The target is a helix-turn-helix transcriptional regulator from Eubacteriales.

Target sequence: MYQLDYKAMKAKIDSSGMKQKVVAVKAGMKENHLCLILNGKRKCEAGEYISLCKALDIEPGILVKEVKTYEITGES

Starting binder sequence: GEEGEEEISEAEANRLLREKGVSYSDAAAFVRSLMKRGPDSRRAVRMFFRFMFPDEPDYGRIALRLLAALKKEAAAAQ

The two are predicted to dock like this:
């Protein structure tokens, strides 16, 4: 099973030099929406993920995390 | 293995991906990014769909179309 590496994405945002609000605007979403995604409280939709990667100028495959089958949950 | 469904049209594949906010070219770029980590194209496409659309098990037809497109691009580059 594959999931978004939320900690790695947050680290990429922090290292980008951009405020989280700026990243959210570049990705076409409200800053609270991005906050919920990063905390695992909201599912990151496919298009949202692509837009975030483009905003951060990173390749989308690098934040894909493999998860063991018995841990298939979206909880934080 | 041979776990294929019939290949769908490019227009239909584009419509299904766009419904989820993903362009065909972005999907292809994503798959190529995954392949840099080791997986071949078939495995990378499965990783892509499992990651991007975990709730949509019926994307097998889109996967076949994306694989065909990647093969055409590789052939054109050679």
């Amino acid at each position: 099973m594959y999931q978004l590496d939320y900690k790695a994405m947050k680290a990429k945002i922090d290292s980008s030099g951009m405020k989280q609000k700026v990243v959210a605007v570049k990705a076409g979403m409200k800053e609270n929406h991005l906050c919920l995604i990063l905390n695992g409280k909201r599912k990151c939709e496919a298009g949202e993920y692509i837009s975030l990667c483009k905003a951060l100028d990173i390749e989308p495959g690098i934040l894909v995390k493999e998860v063991k089958t018995y841990e298939i949950t979206g909880e934080s | 293995g041979e776990e294929g469904e019939e290949e769908i049209s490019e227009a239909e594949a584009n419509r299904l991906l766009r419904e989820k906010g993903v362009s065909y070219s972005d999907a292809a770029a994503f798959v190529r990014s995954l392949m840099k980590r080791g997986p071949d194209s078939r495995r990378a496409v499965r990783m892509f769909f499992r990651f991007m659309f975990p709730d949509e098990p019926d994307y097998g037809r889109i996967a076949l179309r994306l694989l065909a497109a990647l093969k055409k691009e590789a052939a054109a580059a050679q």

All structures and binding effects described here come from computation rather than measurement.

The first candidate puts valine in place of Phe30, glutamate in place of Ser33 and methionine in place of Lys36, and produces far looser predicted binding than the starting design. It yields no reliable model of the complex. In the starting binder, Phe30 covers the target's Tyr49, Ile50, Pro60, Gly61 and Val64, Ser33 hydrogen-bonds to Glu59 and the Gly61 backbone, and Lys36 forms a salt bridge with Glu59. Removing a positive charge and adding a negative one beside Glu59 is plausibly costly, although the three changes cannot be separated.

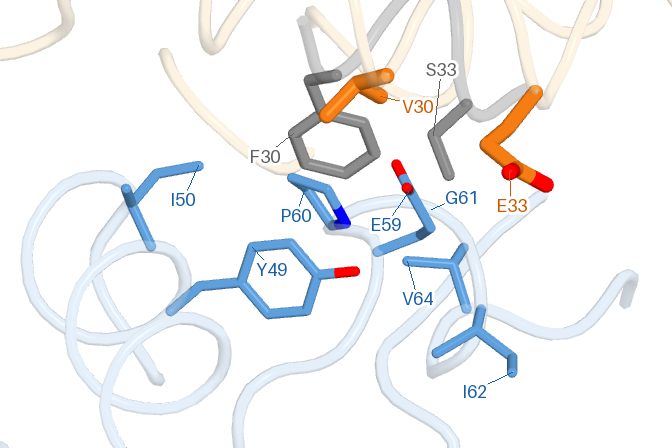
Valine for Phe30 and glutamate for Ser33 near target Tyr49, Ile50, Glu59 and Pro60, with old side chains gray, new ones orange and target residues blue. Only one of the repeated predictions is pictured each time, with dashes for its possible hydrogen bonds; the text counts only contacts that most of the models share.

Per the model, binding with leucine in place of Val22 and histidine in place of Arg37 moves downward, and its geometry becomes uncertain. Val22 touches the target's Ala46, while Arg37 hydrogen-bonds to the backbone of Gly61 and Val64. The shorter histidine may fail to reach those groups. The starting design remains the running best.

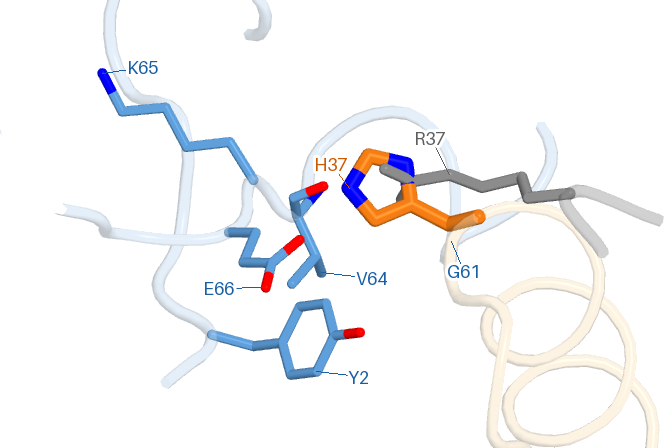
Histidine for Arg37, with target Gly61, Val64 and Glu66.

Leucine in place of Phe30, with tyrosine in place of Phe51, enhances predicted affinity. Leu30 retains only the contact with the target's Pro60. Tyr51 keeps Gln3 and Leu4, gives up Tyr2, Tyr49 and Val64, and hydrogen-bonds to Tyr6 and, through a backbone interaction, to Lys43. The binder's Ala44 and Phe48 now meet Tyr2, and Phe48 also reaches Gln3, while some contacts lapse, including the salt bridge from binder Asp55 to Lys43. The gain may reflect a resettling of the interface, and both changes are carried forward.

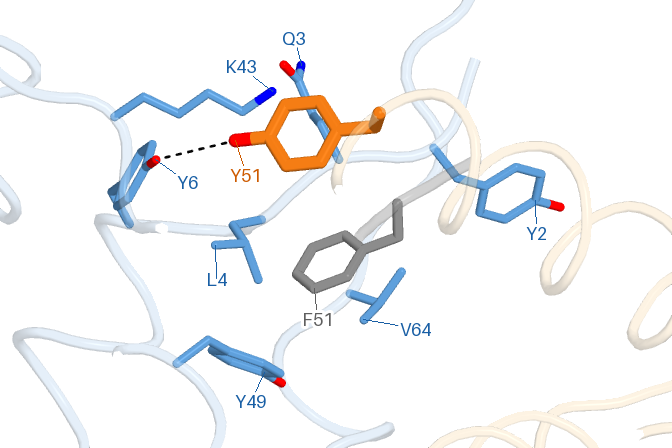
Tyrosine for Phe51, with target Gln3, Leu4, Tyr6 and Lys43.

Phenylalanine in place of Leu30, together with leucine in place of Met52, greatly destabilizes the modelled complex, leaving no dependable arrangement. Met52 lies against the target's Leu4, Ala46 and Tyr49, where a flexible, unbranched chain may fit better than leucine. Phenylalanine served at position 30 in the starting design, but it could also suit the resettled interface poorly.

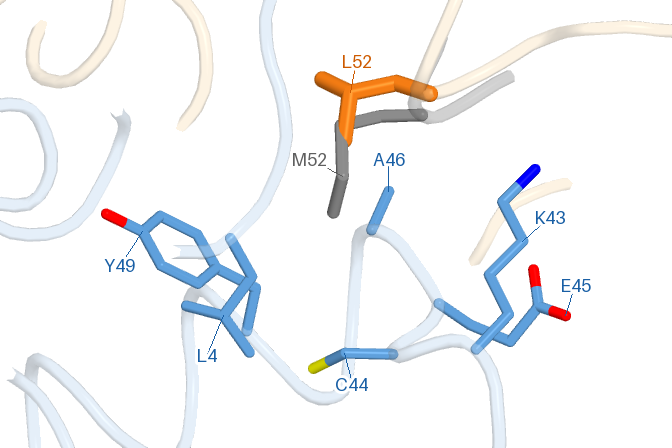
Leucine for Met52, with target Leu4, Ala46 and Tyr49.

With leucine in place of Met47, affinity will probably stay put. Both side chains rest against the target's Tyr2, suggesting that either medium-sized hydrophobic residue serves here. The running best keeps methionine.

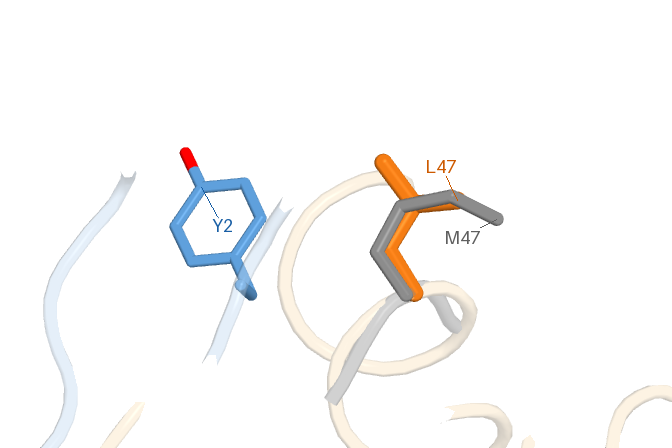
Leucine for Met47 beside target Tyr2.

A candidate with serine in place of Gly38 and isoleucine in place of Ala44 outperforms the running best in the prediction. Ser38 grazes the target's Tyr2, where glycine had no lasting contact. Ile44 meets that same ring, as alanine did, but offers more nonpolar surface, a plausible source of the gain. Both changes are retained, with neither tested alone.

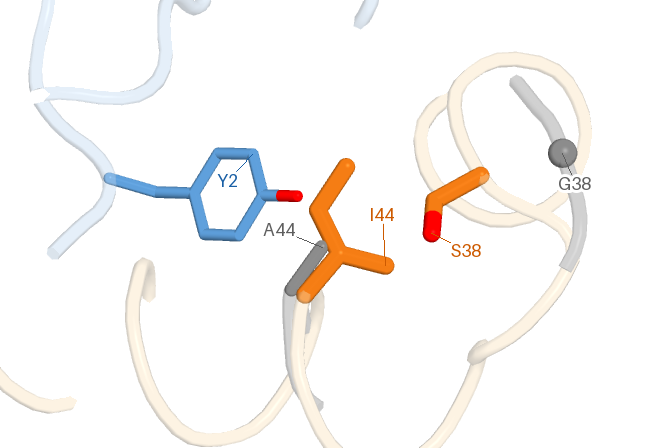
Isoleucine for Ala44 and serine for Gly38 beside target Tyr2.

Proline in place of Glu7, alanine in place of Ile8 and isoleucine in place of Leu16 together produce tighter predicted binding. These positions, in the binder's opening loop and first helix, have no persistent contact with the target before or after, so the contacts do not explain the result. All three changes join the running best.

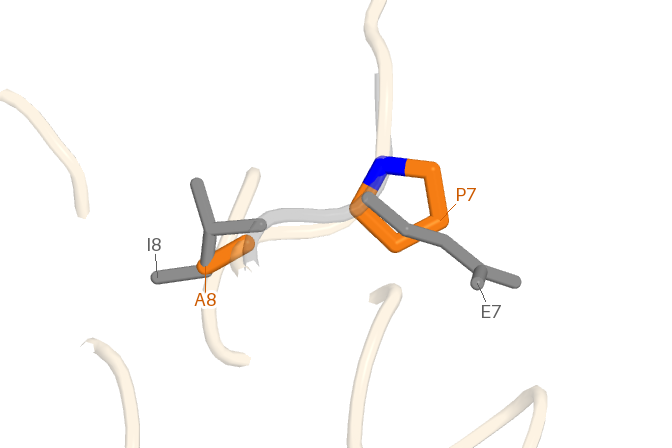
Proline for Glu7 and alanine for Ile8, with no target residue close enough to draw.

Computed binding with valine in place of Leu70 moves upward, and the change is kept. Neither residue at this site in the binder's fourth helix makes steady contact with the target. Elsewhere, binder Arg37 gains a hydrogen bond to the backbone of Ile62, and Leu34 loses touch with Gly61. The effect is presumably indirect, perhaps a small shift among the binder's helices.

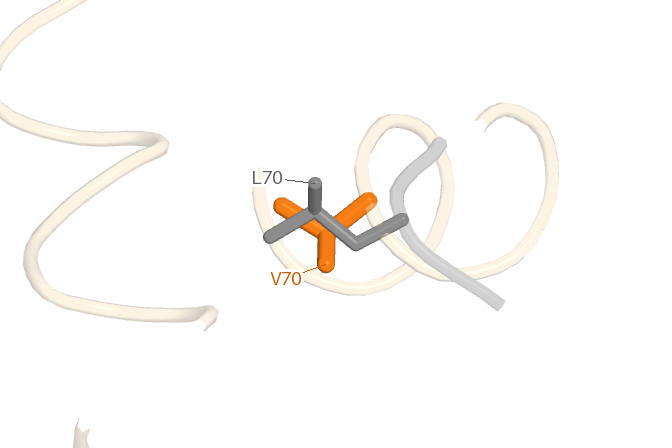
Valine for Leu70, with no target residue near enough to show.

Substituting valine in place of Leu30, tyrosine in place of Phe48 and serine in place of Tyr51 sharply reduces predicted affinity, and the model finds no trustworthy placement. In the running best, Leu30 touches the target's Pro60, Phe48 spans Tyr2, Gln3, Leu4 and Val64, and Tyr51 lies along Gln3 and Leu4. Shrinking two side chains while adding a hydroxyl to the third probably disrupts this close fit.

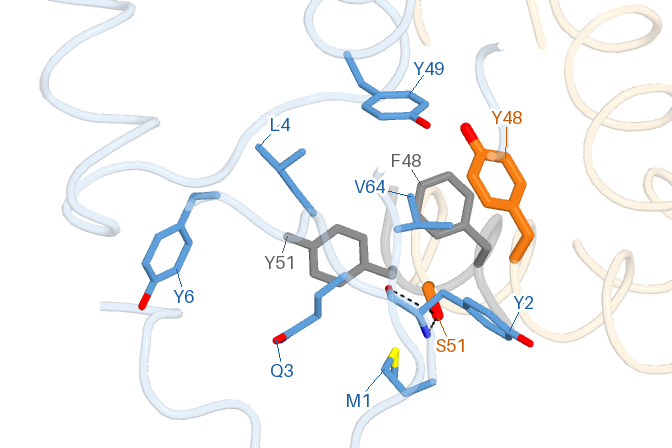
Serine for Tyr51 and tyrosine for Phe48, with target Tyr2, Gln3, Leu4 and Val64.

Aspartate in place of Lys20, proline in place of Ser33 and serine in place of Phe48 strongly destabilize the predicted complex, which no longer has a well-defined structure. Lys20 only brushes the target's Gly47, so the other changes are likelier causes. Proline lacks the hydroxyl of Ser33 and tends to distort a helix, while serine cannot fill the space of the Phe48 ring.

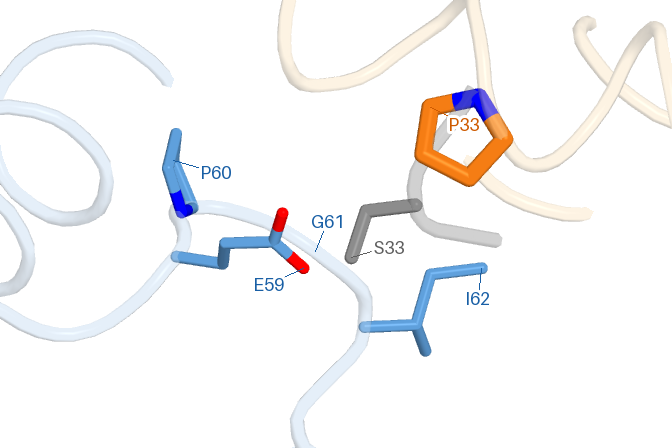
Proline for Ser33, with target Glu59, Pro60 and Gly61.

Given phenylalanine in place of Ile44, affinity will probably decrease. The ring keeps the contact with the target's Tyr2 and adds Val64, while binder Leu34 regains Gly61 and Tyr51 hydrogen-bonds to the Leu4 backbone. However, Arg37 loses its hydrogen bond to Ile62 and its close fit against Gly61, and binder Arg43 loses a salt bridge with Glu66. The extra bulk appears to displace polar interactions worth more than those it brings, so isoleucine stays.

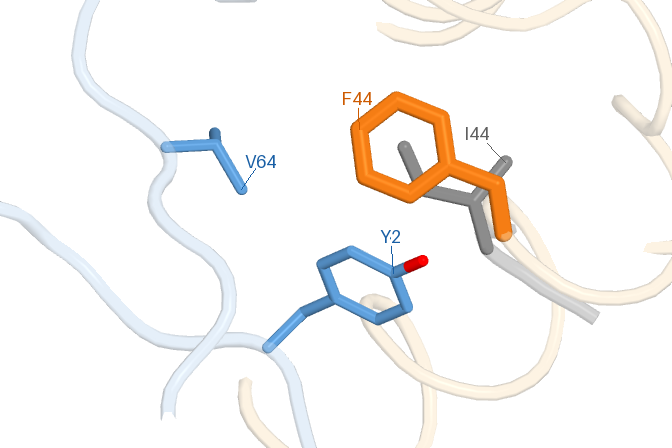
Phenylalanine for Ile44, with target Tyr2 and Val64.

With alanine in place of Ile44 and aspartate in place of Tyr51, the binder is predicted to underperform the running best by a wide margin, and its position is unresolved. Alanine was present at position 44 in earlier, well-defined complexes, which directs suspicion toward aspartate. It replaces the ring lying against the target's Gln3 and Leu4 with a short, charged group that is costly to bury.

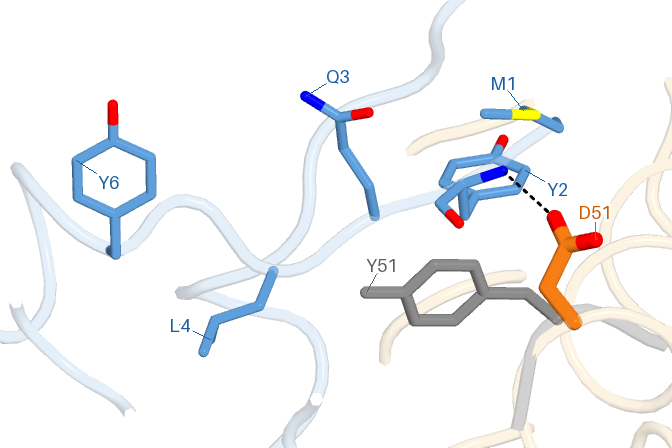
Aspartate for Tyr51, with target Gln3, Leu4 and Tyr6.

Histidine in place of Ser33 and alanine in place of Phe48 produce much looser predicted binding, without a credible bound structure. Histidine may crowd the target's Glu59, Pro60 and Gly61, where the small serine fits, and alanine would leave a gap beside Leu4 and Val64. Either could account for the loss.

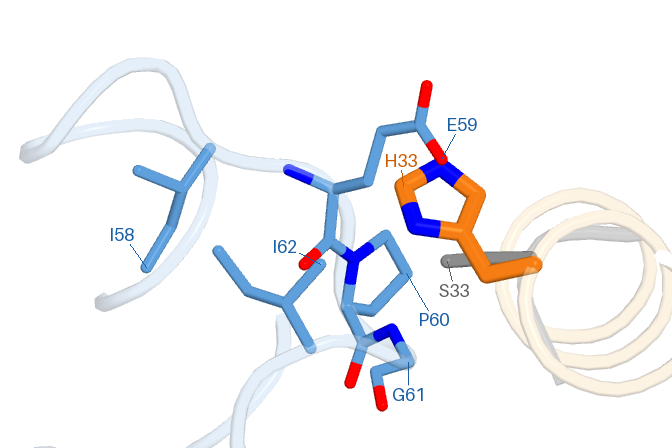
Histidine for Ser33, laid onto the earlier design's pose, with target Glu59, Pro60 and Gly61.

Modelled binding with tyrosine in place of both Met47 and Phe48 moves steeply downward. Tyr47 preserves the contacts with the target's Met1 and Tyr2, Tyr48 exchanges Leu4 for Tyr49, and binder Leu34 regains Gly61. Such modest differences do not explain so large a loss. A hydroxyl buried at position 48 is one possibility, and crowding by the new ring at 47 is another.

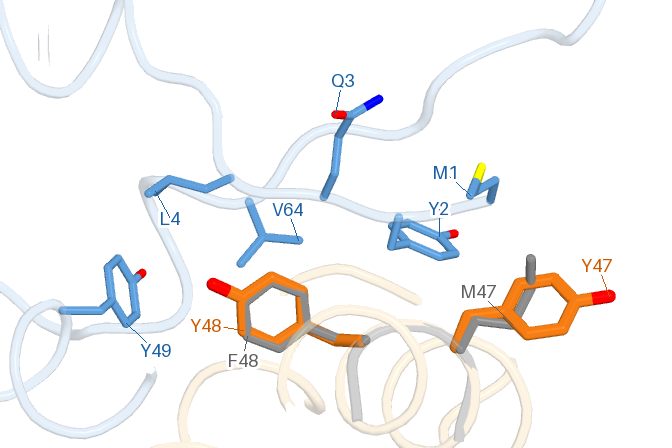
Tyrosine for Phe48 and Met47, with target Met1, Tyr2, Leu4 and Tyr49.

Asparagine in place of Ser33, isoleucine in place of Arg37 and leucine in place of Arg43 greatly reduce predicted affinity, and the complex cannot be modelled with confidence. The nonpolar replacements can supply neither the hydrogen bonds from Arg37 to the target's Gly61, Ile62 and Val64 backbone nor the salt bridge from Arg43 to Glu66. Asparagine may also be too large for the serine's site.

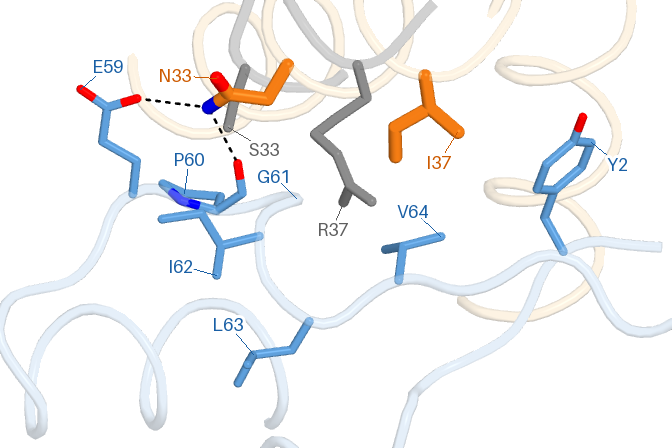
Asparagine for Ser33 and isoleucine for Arg37, with target Glu59, Gly61, Ile62 and Val64.

Phenylalanine in place of Leu34 and leucine in place of Phe53 severely destabilize the computed complex, and no convincing binding mode emerges. In the running best, Leu34 touches the target's Val64 and Phe53 touches Ala46. Both replacements remain hydrophobic, which suggests that shape matters at one or both sites.

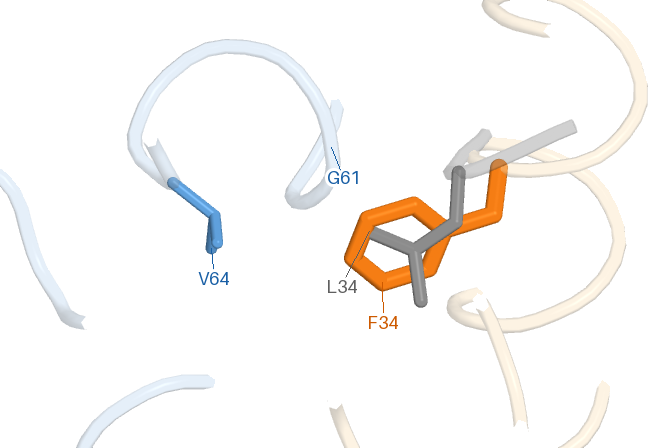
Phenylalanine for Leu34, with target Gly61 and Val64.

The best design overall is the candidate that introduced Val70, and it is predicted to bind far better than the starting design. It carries Pro7, Ala8, Ile16, Leu30, Ser38, Ile44, Tyr51 and Val70.

Final binder sequence: GEEGEEPASEAEANRILREKGVSYSDAAALVRSLMKRSPDSRRIVRMFFRYMFPDEPDYGRIALRLLAAVKKEAAAAQ

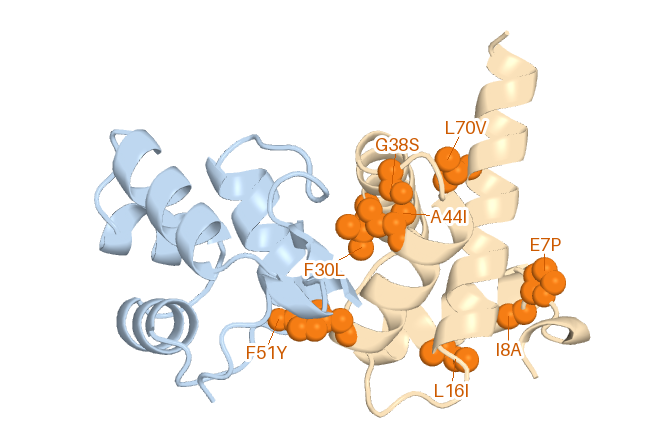
The whole final complex, with the target pale blue, the binder pale orange and side chains that differ from the start as orange spheres.

The predictions favor a binder whose third helix covers the target's N-terminal strand and nearby Val64 with closely fitted, largely nonpolar side chains. These are isoleucine at 44, methionine or leucine at 47, phenylalanine at 48 and tyrosine at 51. The binder's Met52, Phe53 and Val22 extend this surface around target Ala46, while Leu30 and Leu34 meet Pro60 and Val64.

Around the target's loop from Glu59 to Ile62, the favored design offers a small hydrogen-bonding serine at 33 and a long arginine at 37 that reaches the backbone. Binder Asp26, Lys36 and Arg43 complement the charges of target Lys54, Glu59 and Glu66, respectively.

The predictions disfavor phenylalanine at 44, the clearest case of excess bulk. They also argue against replacing Ser33, Arg37 or Phe48, or placing a small polar residue at 51, though that evidence comes from combined changes. Positions away from the interface merit attention too, since changes there also improve predicted binding.